Mutations in a nanobody designed against a CheX-like domain protein

The target was a chemotaxis phosphatase CheX-like domain-containing protein from Planctomycetota.

Target sequence: MAPDSMMENIALDIAESTKILFETMVMLDLQHTASFLTDDNHIKTDIIGMVSFTGKYYGVIALFCSQKFSLKIASNLLMTEVTQLTMEVKDAIGEIAKMIADTVRMKISAYYGDMHLSVPVVITGGSISITAINDYPAISDATLSCFSSDPWLIMPFTSHNEKFNIGLLLKESNK

Starting nanobody (VHH), numbered sequentially along the chain: EVQLVESGGGVVQPGGSLRLSCVASRIDVSNQAMAWYRQTPGNQRDWLATILSSGNPSYADSVKGRFTVSRDNAKNTVYLQMNSLRPEDTALYYCRDLYKDYWGQGTLVTVSS

Predicted complex (target, then binder):
């Protein structure tokens, strides 16, 4: 499913910012391909770095990568060889997720208003389902993420035969 | 516009200590991965230390145990505490914002007897 023109422009901006981030912080070149929408909330990946948004809109920005690529990200970011999935790798993935989320917030705030970001959450596993449970309109601490059935915007990348995806899920809070 | 200004360099004897400061403007250092590098004439900049937005530091082997990176959010400042300085630590020291690839202009450290 192809995104509309506004979502496509947002996806291109996020993809370009992600490429710059990887070139500067991680010293890796990314190649990105056409973004797409999916309503399949079952994501098969080894590692997810995730940050939720709250405000007038709520949602999630997530990065999805293999364990192998996560080790490469961590090794380059931390300037040391890391060969095992340690807390250092999770910290590195969380840092990247936070930086991408900050970029997304800045790009979309002109359209959707100010948003609060959660701390990054790093999830490891071979098959992970991310599902919005429901709206909790009375929740005062806007760190709770509520995923909806709205489609994910997927921004795919490759680096030297490794796959890396950015996913954005965004929904207006008044629904 | 983002600016990073290093200070605290100077001349010190071997075994001495210095604390370098990197004062940032137009970014919040508490939300950024920040790093220290140094450069001798004719050489590439060498990475020394990184402090992640989480506060977790990492260090090059050549300085591990002698240098400590930290930050003070109230002053929007990142520090490099340098102890047990050696003549090979003589260099121009730079602060870097890793995300936007901003660099300061550097502060000179000279370690000599």
């Amino acid at each position: 499913m192809a995104p509309d023109s506004m979502m496509e422009n947002i996806a291109l901006d996020i993809a370009e910012s992600t490429k710059i981030l990887f070139e500067t912080m991680v010293m890796l070149d990314l190649q990105h391909t056409a973004s797409f929408l999916t309503d399949d909330n079952h994501i098969k990946t080894d590692i997810i770095g995730m940050v939720s948004f709250t405000g007038k809109y709520y949602g999630v920005i997530a990065l999805f990568c293999s364990q192998k690529f996560s080790l490469k990200i961590a090794s380059n970011l931390l300037m040391t060889e890391v060969t095992q999935l340690t807390m250092e790798v999770k910290d590195a993935i969380g840092e990247i997720a936070k930086m991408i989320a900050d970029t997304v917030r800045m790009k979309i705030s002109a359209y959707y208003g100010d948003m609060h970001l959660s701390v990054p959450v790093v999830i490891t596993g071979g098959s992970i389902s991310i599902t919005a449970i429901n709206d909790y309109p009375a929740i005062s601490d806007a760190t709770l993420s509520c995923f909806s059935s709205d489609p994910w915007l997927i921004m795919p990348f490759t680096s030297h035969n490794e796959k890396f995806n950015i996913g954005l899920l965004l929904k207006e809070s008044n629904k | 516009e983002v600016q990073l200004v290093e200070s605290g360099g100077g001349v010190v004897q071997p075994g001495g200590s210095l604390r370098l400061s990197c004062v940032a403007s137009r970014i919040d250092v508490s939300n950024q991965a920040m790093a220290w590098y140094r450069q001798t004439p004719g050489n590439q900049r060498d990475w020394l230390a990184t402090i992640l937005s989480s506060g977790n530091p990492s260090y090059a082997d050549s300085v591990k145990g002698r240098f400590t990176v930290s930050r003070d959010n109230a002053k929007n400042t990142v520090y490099l505490q340098m102890n047990s300085l050696r003549p090979e630590d003589t260099a121009l020291y730079y602060c870097r914002d890793l995300y936007k690839d901003y660099w300061g202009q550097g502060t000179l450290v000279t370690v000599s007897s």

All structures and binding effects described here were computed, and none was measured.

Step 1. Mutating Y to K at position 99 reduced predicted binding. In the starting design, this CDR3 tyrosine packed against target L21, M25 and M99, hydrogen-bonded to target T103 and made a backbone hydrogen bond to target T24. The lysine variant could not be placed reliably on the target, so its contacts were unknown.

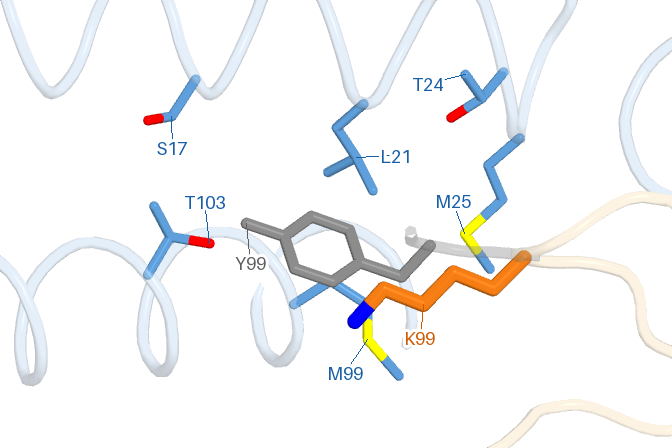
Y to K at position 99 near target L21, M25, M99 and T103, with the old side chain in gray, the new one in orange and target residues in blue. Throughout, dashed lines are the polar contacts of just the one model drawn; the text follows the consensus of the predictions, so the two can differ.

Step 2. Three CDR3 mutations, R to L at position 96, Y to I at position 99 and D to T at position 101, together underperformed in silico. Binder R96 had hydrogen-bonded to the backbone of target T24, which a leucine side chain cannot do, while binder D101 had only grazed T24. The new complex was uncertain, and no single mutation could be blamed.

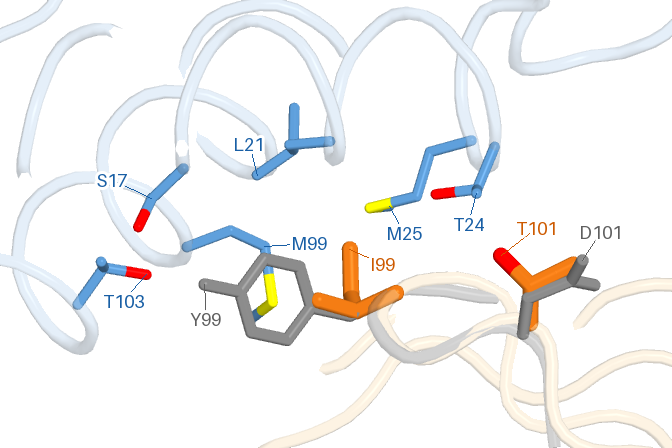
Y to I at position 99 and D to T at position 101, overlaid on the earlier pose near target L21, T24 and M25.

Step 3. Computed binding went down with S to G at position 53, L to V at position 98 and D to E at position 101. Binder S53 in CDR2 had hydrogen-bonded to target E95 through both backbone and side chain, and binder L98 in CDR3 had packed against target M25. Losing the hydroxyl or shortening the leucine may have mattered, but no dependable pose emerged.

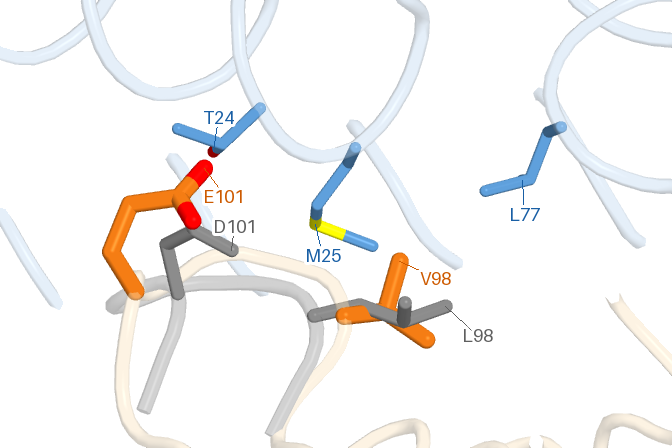
L to V at position 98 and D to E at position 101, overlaid on the earlier pose near target T24, M25 and L77.

Step 4. On its own, S to F at position 53 was computed to be unfavorable. Phenylalanine could not replace the serine's side-chain hydrogen bond to target E95, and it added bulk where the serine had rested against target K98. Either might explain the result, as the variant had no well-defined placement.

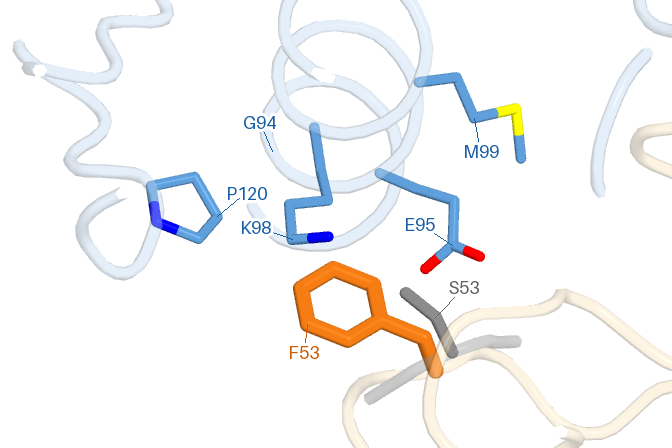
S to F at position 53 near target E95, K98 and P120.

Step 5. Mutating S to Y at position 53 also reduced predicted binding, again leaving the pose uncertain. Tyrosine carries a hydroxyl, but much farther from the backbone than serine does. The result suggested that target E95 was better served by a short hydrogen-bond donor.

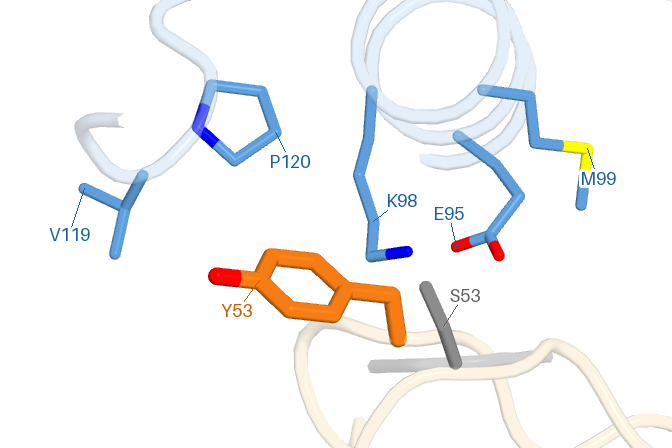
S to Y at position 53 near target E95, K98 and P120.

Step 6. With Y to G at position 99, predicted binding was essentially unchanged. Glycine only brushed target L21, T24, M25 and M99, giving up the tyrosine's packing and hydrogen bonds. The contacts did not explain this tolerance, but the ring appeared dispensable. The starting design remained the best design so far.

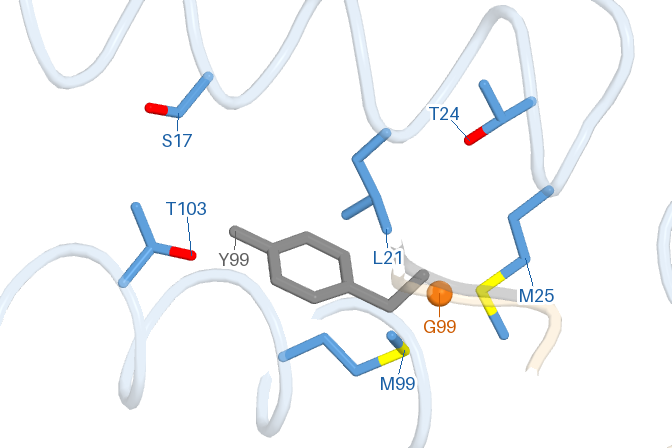
Y to G at position 99 near target L21, T24, M25 and M99.

Step 7. The CDR2 mutation S to R at position 54 improved predicted binding and was carried forward. The serine had made only slight contact with target E95, whereas arginine reached lightly to target D91, E95, V119 and P120. Elsewhere, binder S58 gained a hydrogen bond to the backbone of target L78, and binder N56 lost one to target D91. A positive charge near two acidic residues plausibly helped, although no salt bridge formed.

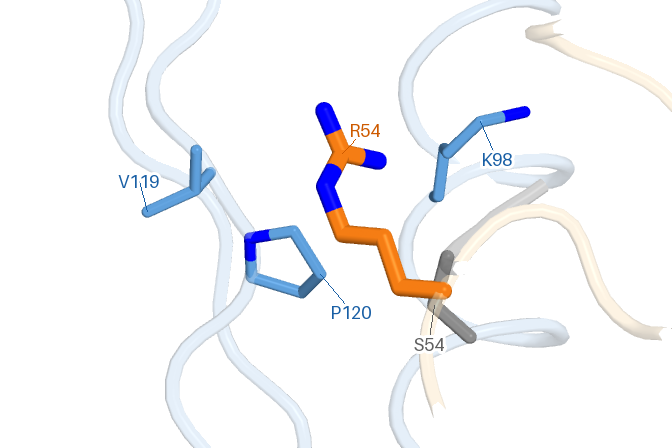
S to R at position 54 near target K98, V119 and P120.

Step 8. Computed binding went down sharply with Y to D at position 99. The tyrosine had still packed against target L21, M25 and M99, and the aspartate variant found no reliable pose. Since glycine had been tolerated, a negative charge on a short side chain beside this nonpolar patch was a likelier cause than loss of the ring.

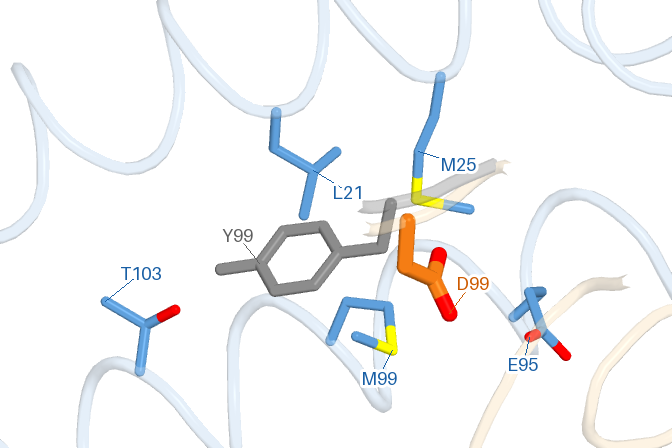
Y to D at position 99, overlaid on the earlier pose near target L21, M25, E95 and M99.

Step 9. Combining A to S at position 33, G to D at position 55 and Y to F at position 99 was computed to be strongly unfavorable. Binder A33 in CDR1 had grazed target M25 and E95, and binder G55 in CDR2 had grazed target D91. An aspartate there might have been repelled by D91, but the complex was poorly defined and the three effects could not be separated.

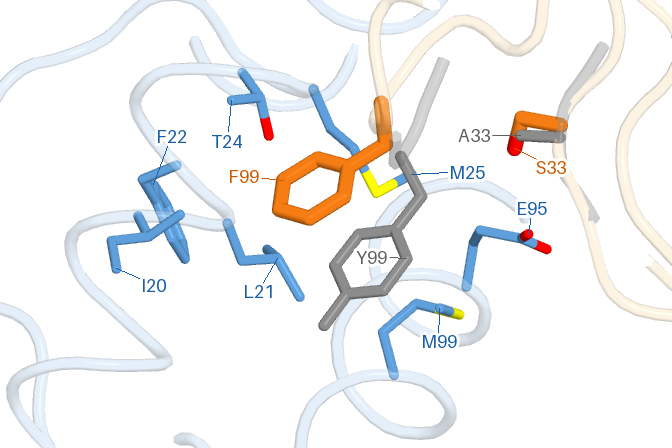
Y to F at position 99 and A to S at position 33, overlaid on the earlier pose near target L21, M25, E95 and M99.

Step 10. Mutating R to A at position 54 underperformed the best design so far in silico. Of the arginine's light contacts, alanine kept only target E95. Binder N31 lost its backbone hydrogen bond to target K98, and binder W47 and L52 lost packing on target M79 and L77, respectively. New packing on target L78, T80 and E88 apparently did not compensate, which supported keeping the arginine.

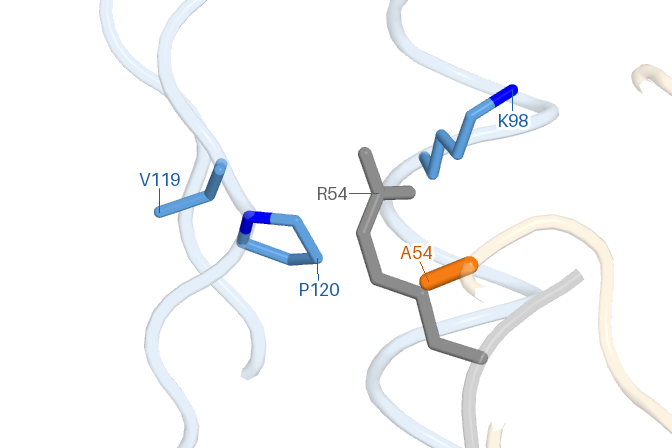
R to A at position 54 near target K98, V119 and P120.

Step 11. Predicted binding was greatly reduced by L to G at position 98. The leucine had made only light contact with target T24, M25 and L77, yet the glycine variant could not be positioned with confidence. Those contacts hardly explained so large a loss, and the leucine may also have supported the shape of CDR3.

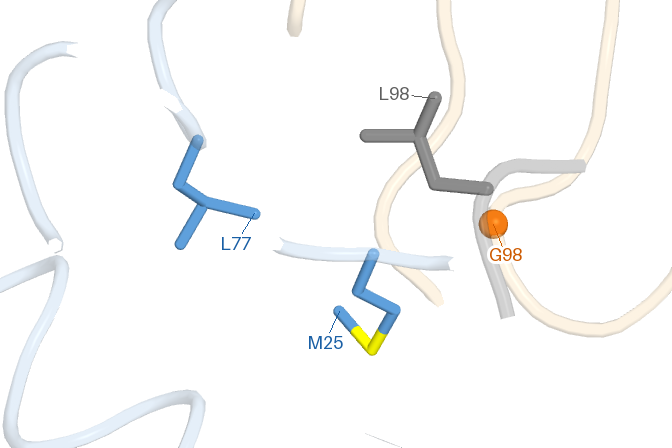
L to G at position 98, overlaid on the earlier pose near target M25 and L77.

Step 12. A to G at position 33, R to K at position 54 and Y to F at position 99 together underperformed by a wide margin in silico. The mutations removed a methyl group near target M25 and E95, changed the basic group near target D91 and removed the tyrosine hydroxyl. With no trustworthy pose, the cause remained unresolved.

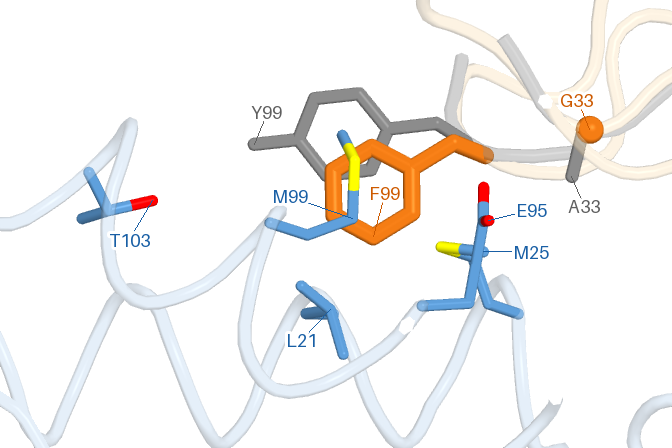
Y to F at position 99 and A to G at position 33, overlaid on the earlier pose near target L21, M25, E95 and M99.

Step 13. The CDR2 mutation T to M at position 50 sent computed binding down steeply. The threonine had sat at the edge of contact with target L77 and L78. Methionine suits leucines chemically, but its longer side chain may not have fitted. The variant's placement was too uncertain to confirm this.

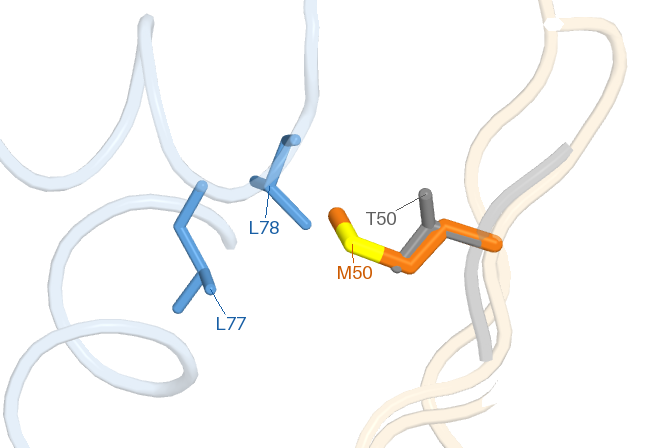
T to M at position 50, overlaid on the earlier pose near target L77 and L78.

Step 14. Mutating N to T at position 56, also in CDR2, greatly improved predicted binding and gave the new best design so far. The asparagine had only skimmed target D91, whereas threonine hydrogen-bonded to it and packed against both D91 and E88. Binder R54 now formed a salt bridge with target D91, and binder L52 gained packing on target A92. The compact hydroxyl-bearing side chain seemed to let the loop settle closer to this acidic helix.

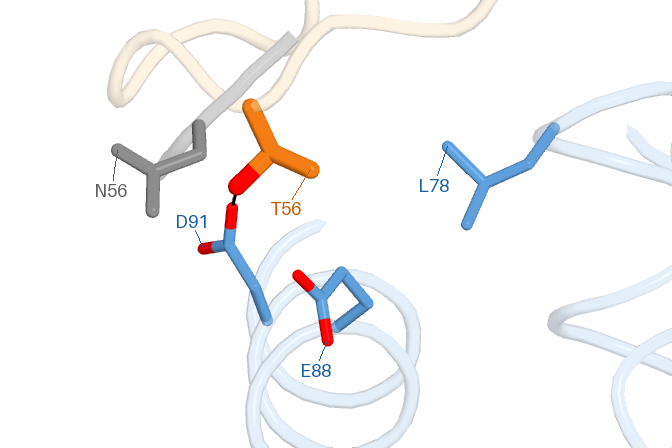
N to T at position 56 near target L78, E88 and D91.

Step 15. Predicted binding was reduced by N to W at position 31, S to Y at position 53 and R to K at position 54. Binder W31 in CDR1 kept the backbone hydrogen bond to target K98 and added packing on it. Binder Y53 packed against target E95, K98 and P120, but retained only the backbone hydrogen bond to E95. Binder K54 lost the arginine's salt bridge and hydrogen bond with target D91. The added packing, including that of binder L98 on target M25, apparently did not offset the lost polar contacts.

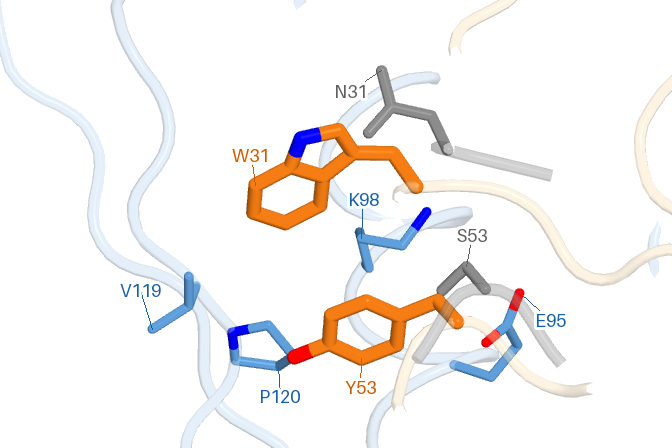
S to Y at position 53 and N to W at position 31 near target E95, K98 and P120.

Step 16. P to K at position 57, Y to K at position 99 and K to F at position 100 were together computed to be favorable, and all three were kept. Binder K99 preserved the packing on target L21, M25 and M99 and the backbone hydrogen bond to target T24, and added a salt bridge with target D102. Positions 57 and 100 made no lasting target contact before or after. Binder N31 gained a second hydrogen bond to target K98, binder R96 regained its bond to the T24 backbone, and binder T56 packed on target L78. Because K99 alone had underperformed in step 1, its fit probably depended on the accompanying or earlier mutations.

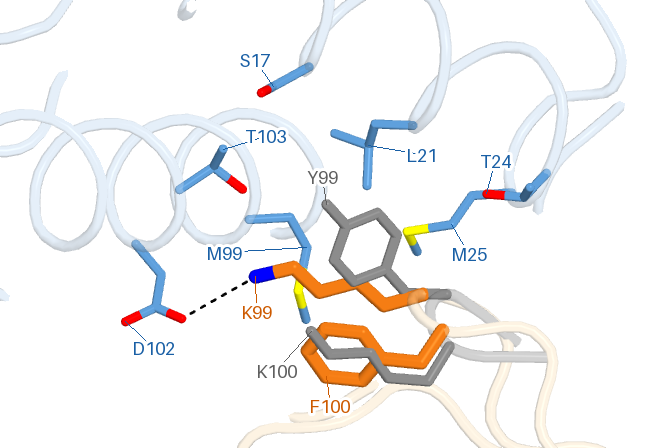
Y to K at position 99 and K to F at position 100 near target L21, M25, M99 and D102.

Step 17. Computed binding went down heavily with N to I at position 31, L to F at position 52 and L to N at position 98. Isoleucine could not make the asparagine's side-chain hydrogen bond to target K98. Phenylalanine enlarged a residue already packed among target L77, L78, A92 and E95, and the new asparagine replaced a nonpolar contact with target M25. Any of these could have contributed, and no credible pose was obtained.

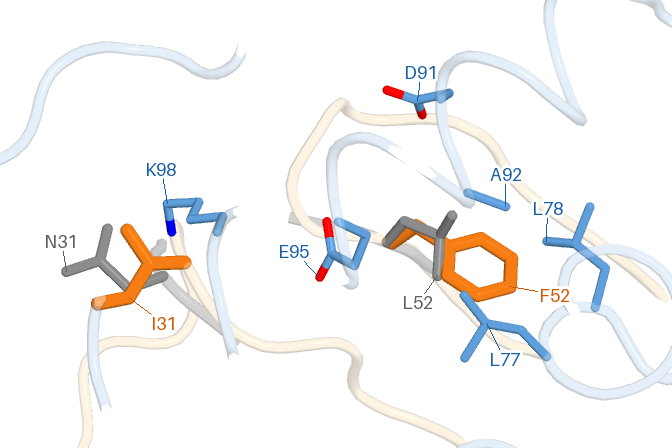
L to F at position 52 and N to I at position 31, overlaid on the earlier pose near target L77, L78, E95 and K98.

Step 18. S to T at position 53, S to V at position 58 and L to A at position 98 were jointly computed to be very unfavorable. The nanobody shifted on the target. Binder T53 lost both hydrogen bonds to target E95 and only brushed target M25 and M99. Binder V58 packed on target L78 and E88 but lacked the serine's hydrogen bond to the L78 backbone, and binder A98 lay against target M79 instead of M25. Binder N31 and A33 also lost hydrogen bonds to target K98 and E95, respectively. New contacts around target M79 and T80 seemed a poor exchange for this polar network.

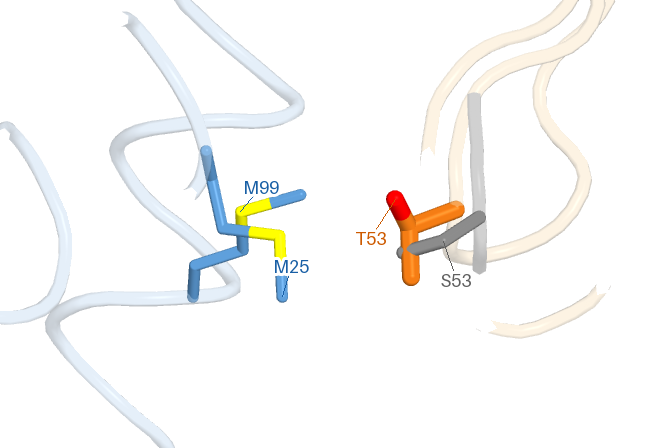
S to T at position 53 near target M25 and M99, with the old binder overlaid on the new pose.

The best design overall came from step 16. It differed from the start by R54, T56, K57, K99 and F100, had a confidently modelled interface and far outperformed the starting design in silico.

Final sequence: EVQLVESGGGVVQPGGSLRLSCVASRIDVSNQAMAWYRQTPGNQRDWLATILSRGTKSYADSVKGRFTVSRDNAKNTVYLQMNSLRPEDTALYYCRDLKFDYWGQGTLVTVSS

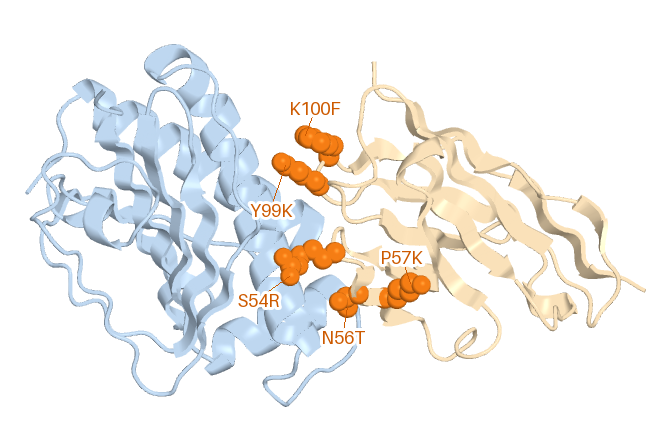
The final complex, with the target in pale blue, the binder in pale orange and the side chains that differ from the start as orange spheres.

The predictions favored short hydrogen-bond donors and a basic residue facing the target's acidic helix. Binder T56 and R54 engaged target D91, and these were the two gains traced to single mutations. Binder S53 and the backbone of binder A33 bonded to target E95, while binder N31 bonded to target K98. Next to this helix, target L77, L78 and M79 were met by nonpolar binder L52 and framework W47, with the hydroxyl of binder S58 bonding to the L78 backbone.

In CDR3, the predictions favored L98 against target M25 and retained R96 at the backbone of target T24. Position 99 depended on context: glycine was tolerated in the starting design, and lysine, spanning the nonpolar patch to reach target D102, was favored only alongside other mutations. The changes to avoid, as computed, were aromatic residues at binder position 53, methionine at 50, alanine in place of R54, glycine at 98 and aspartate at 99.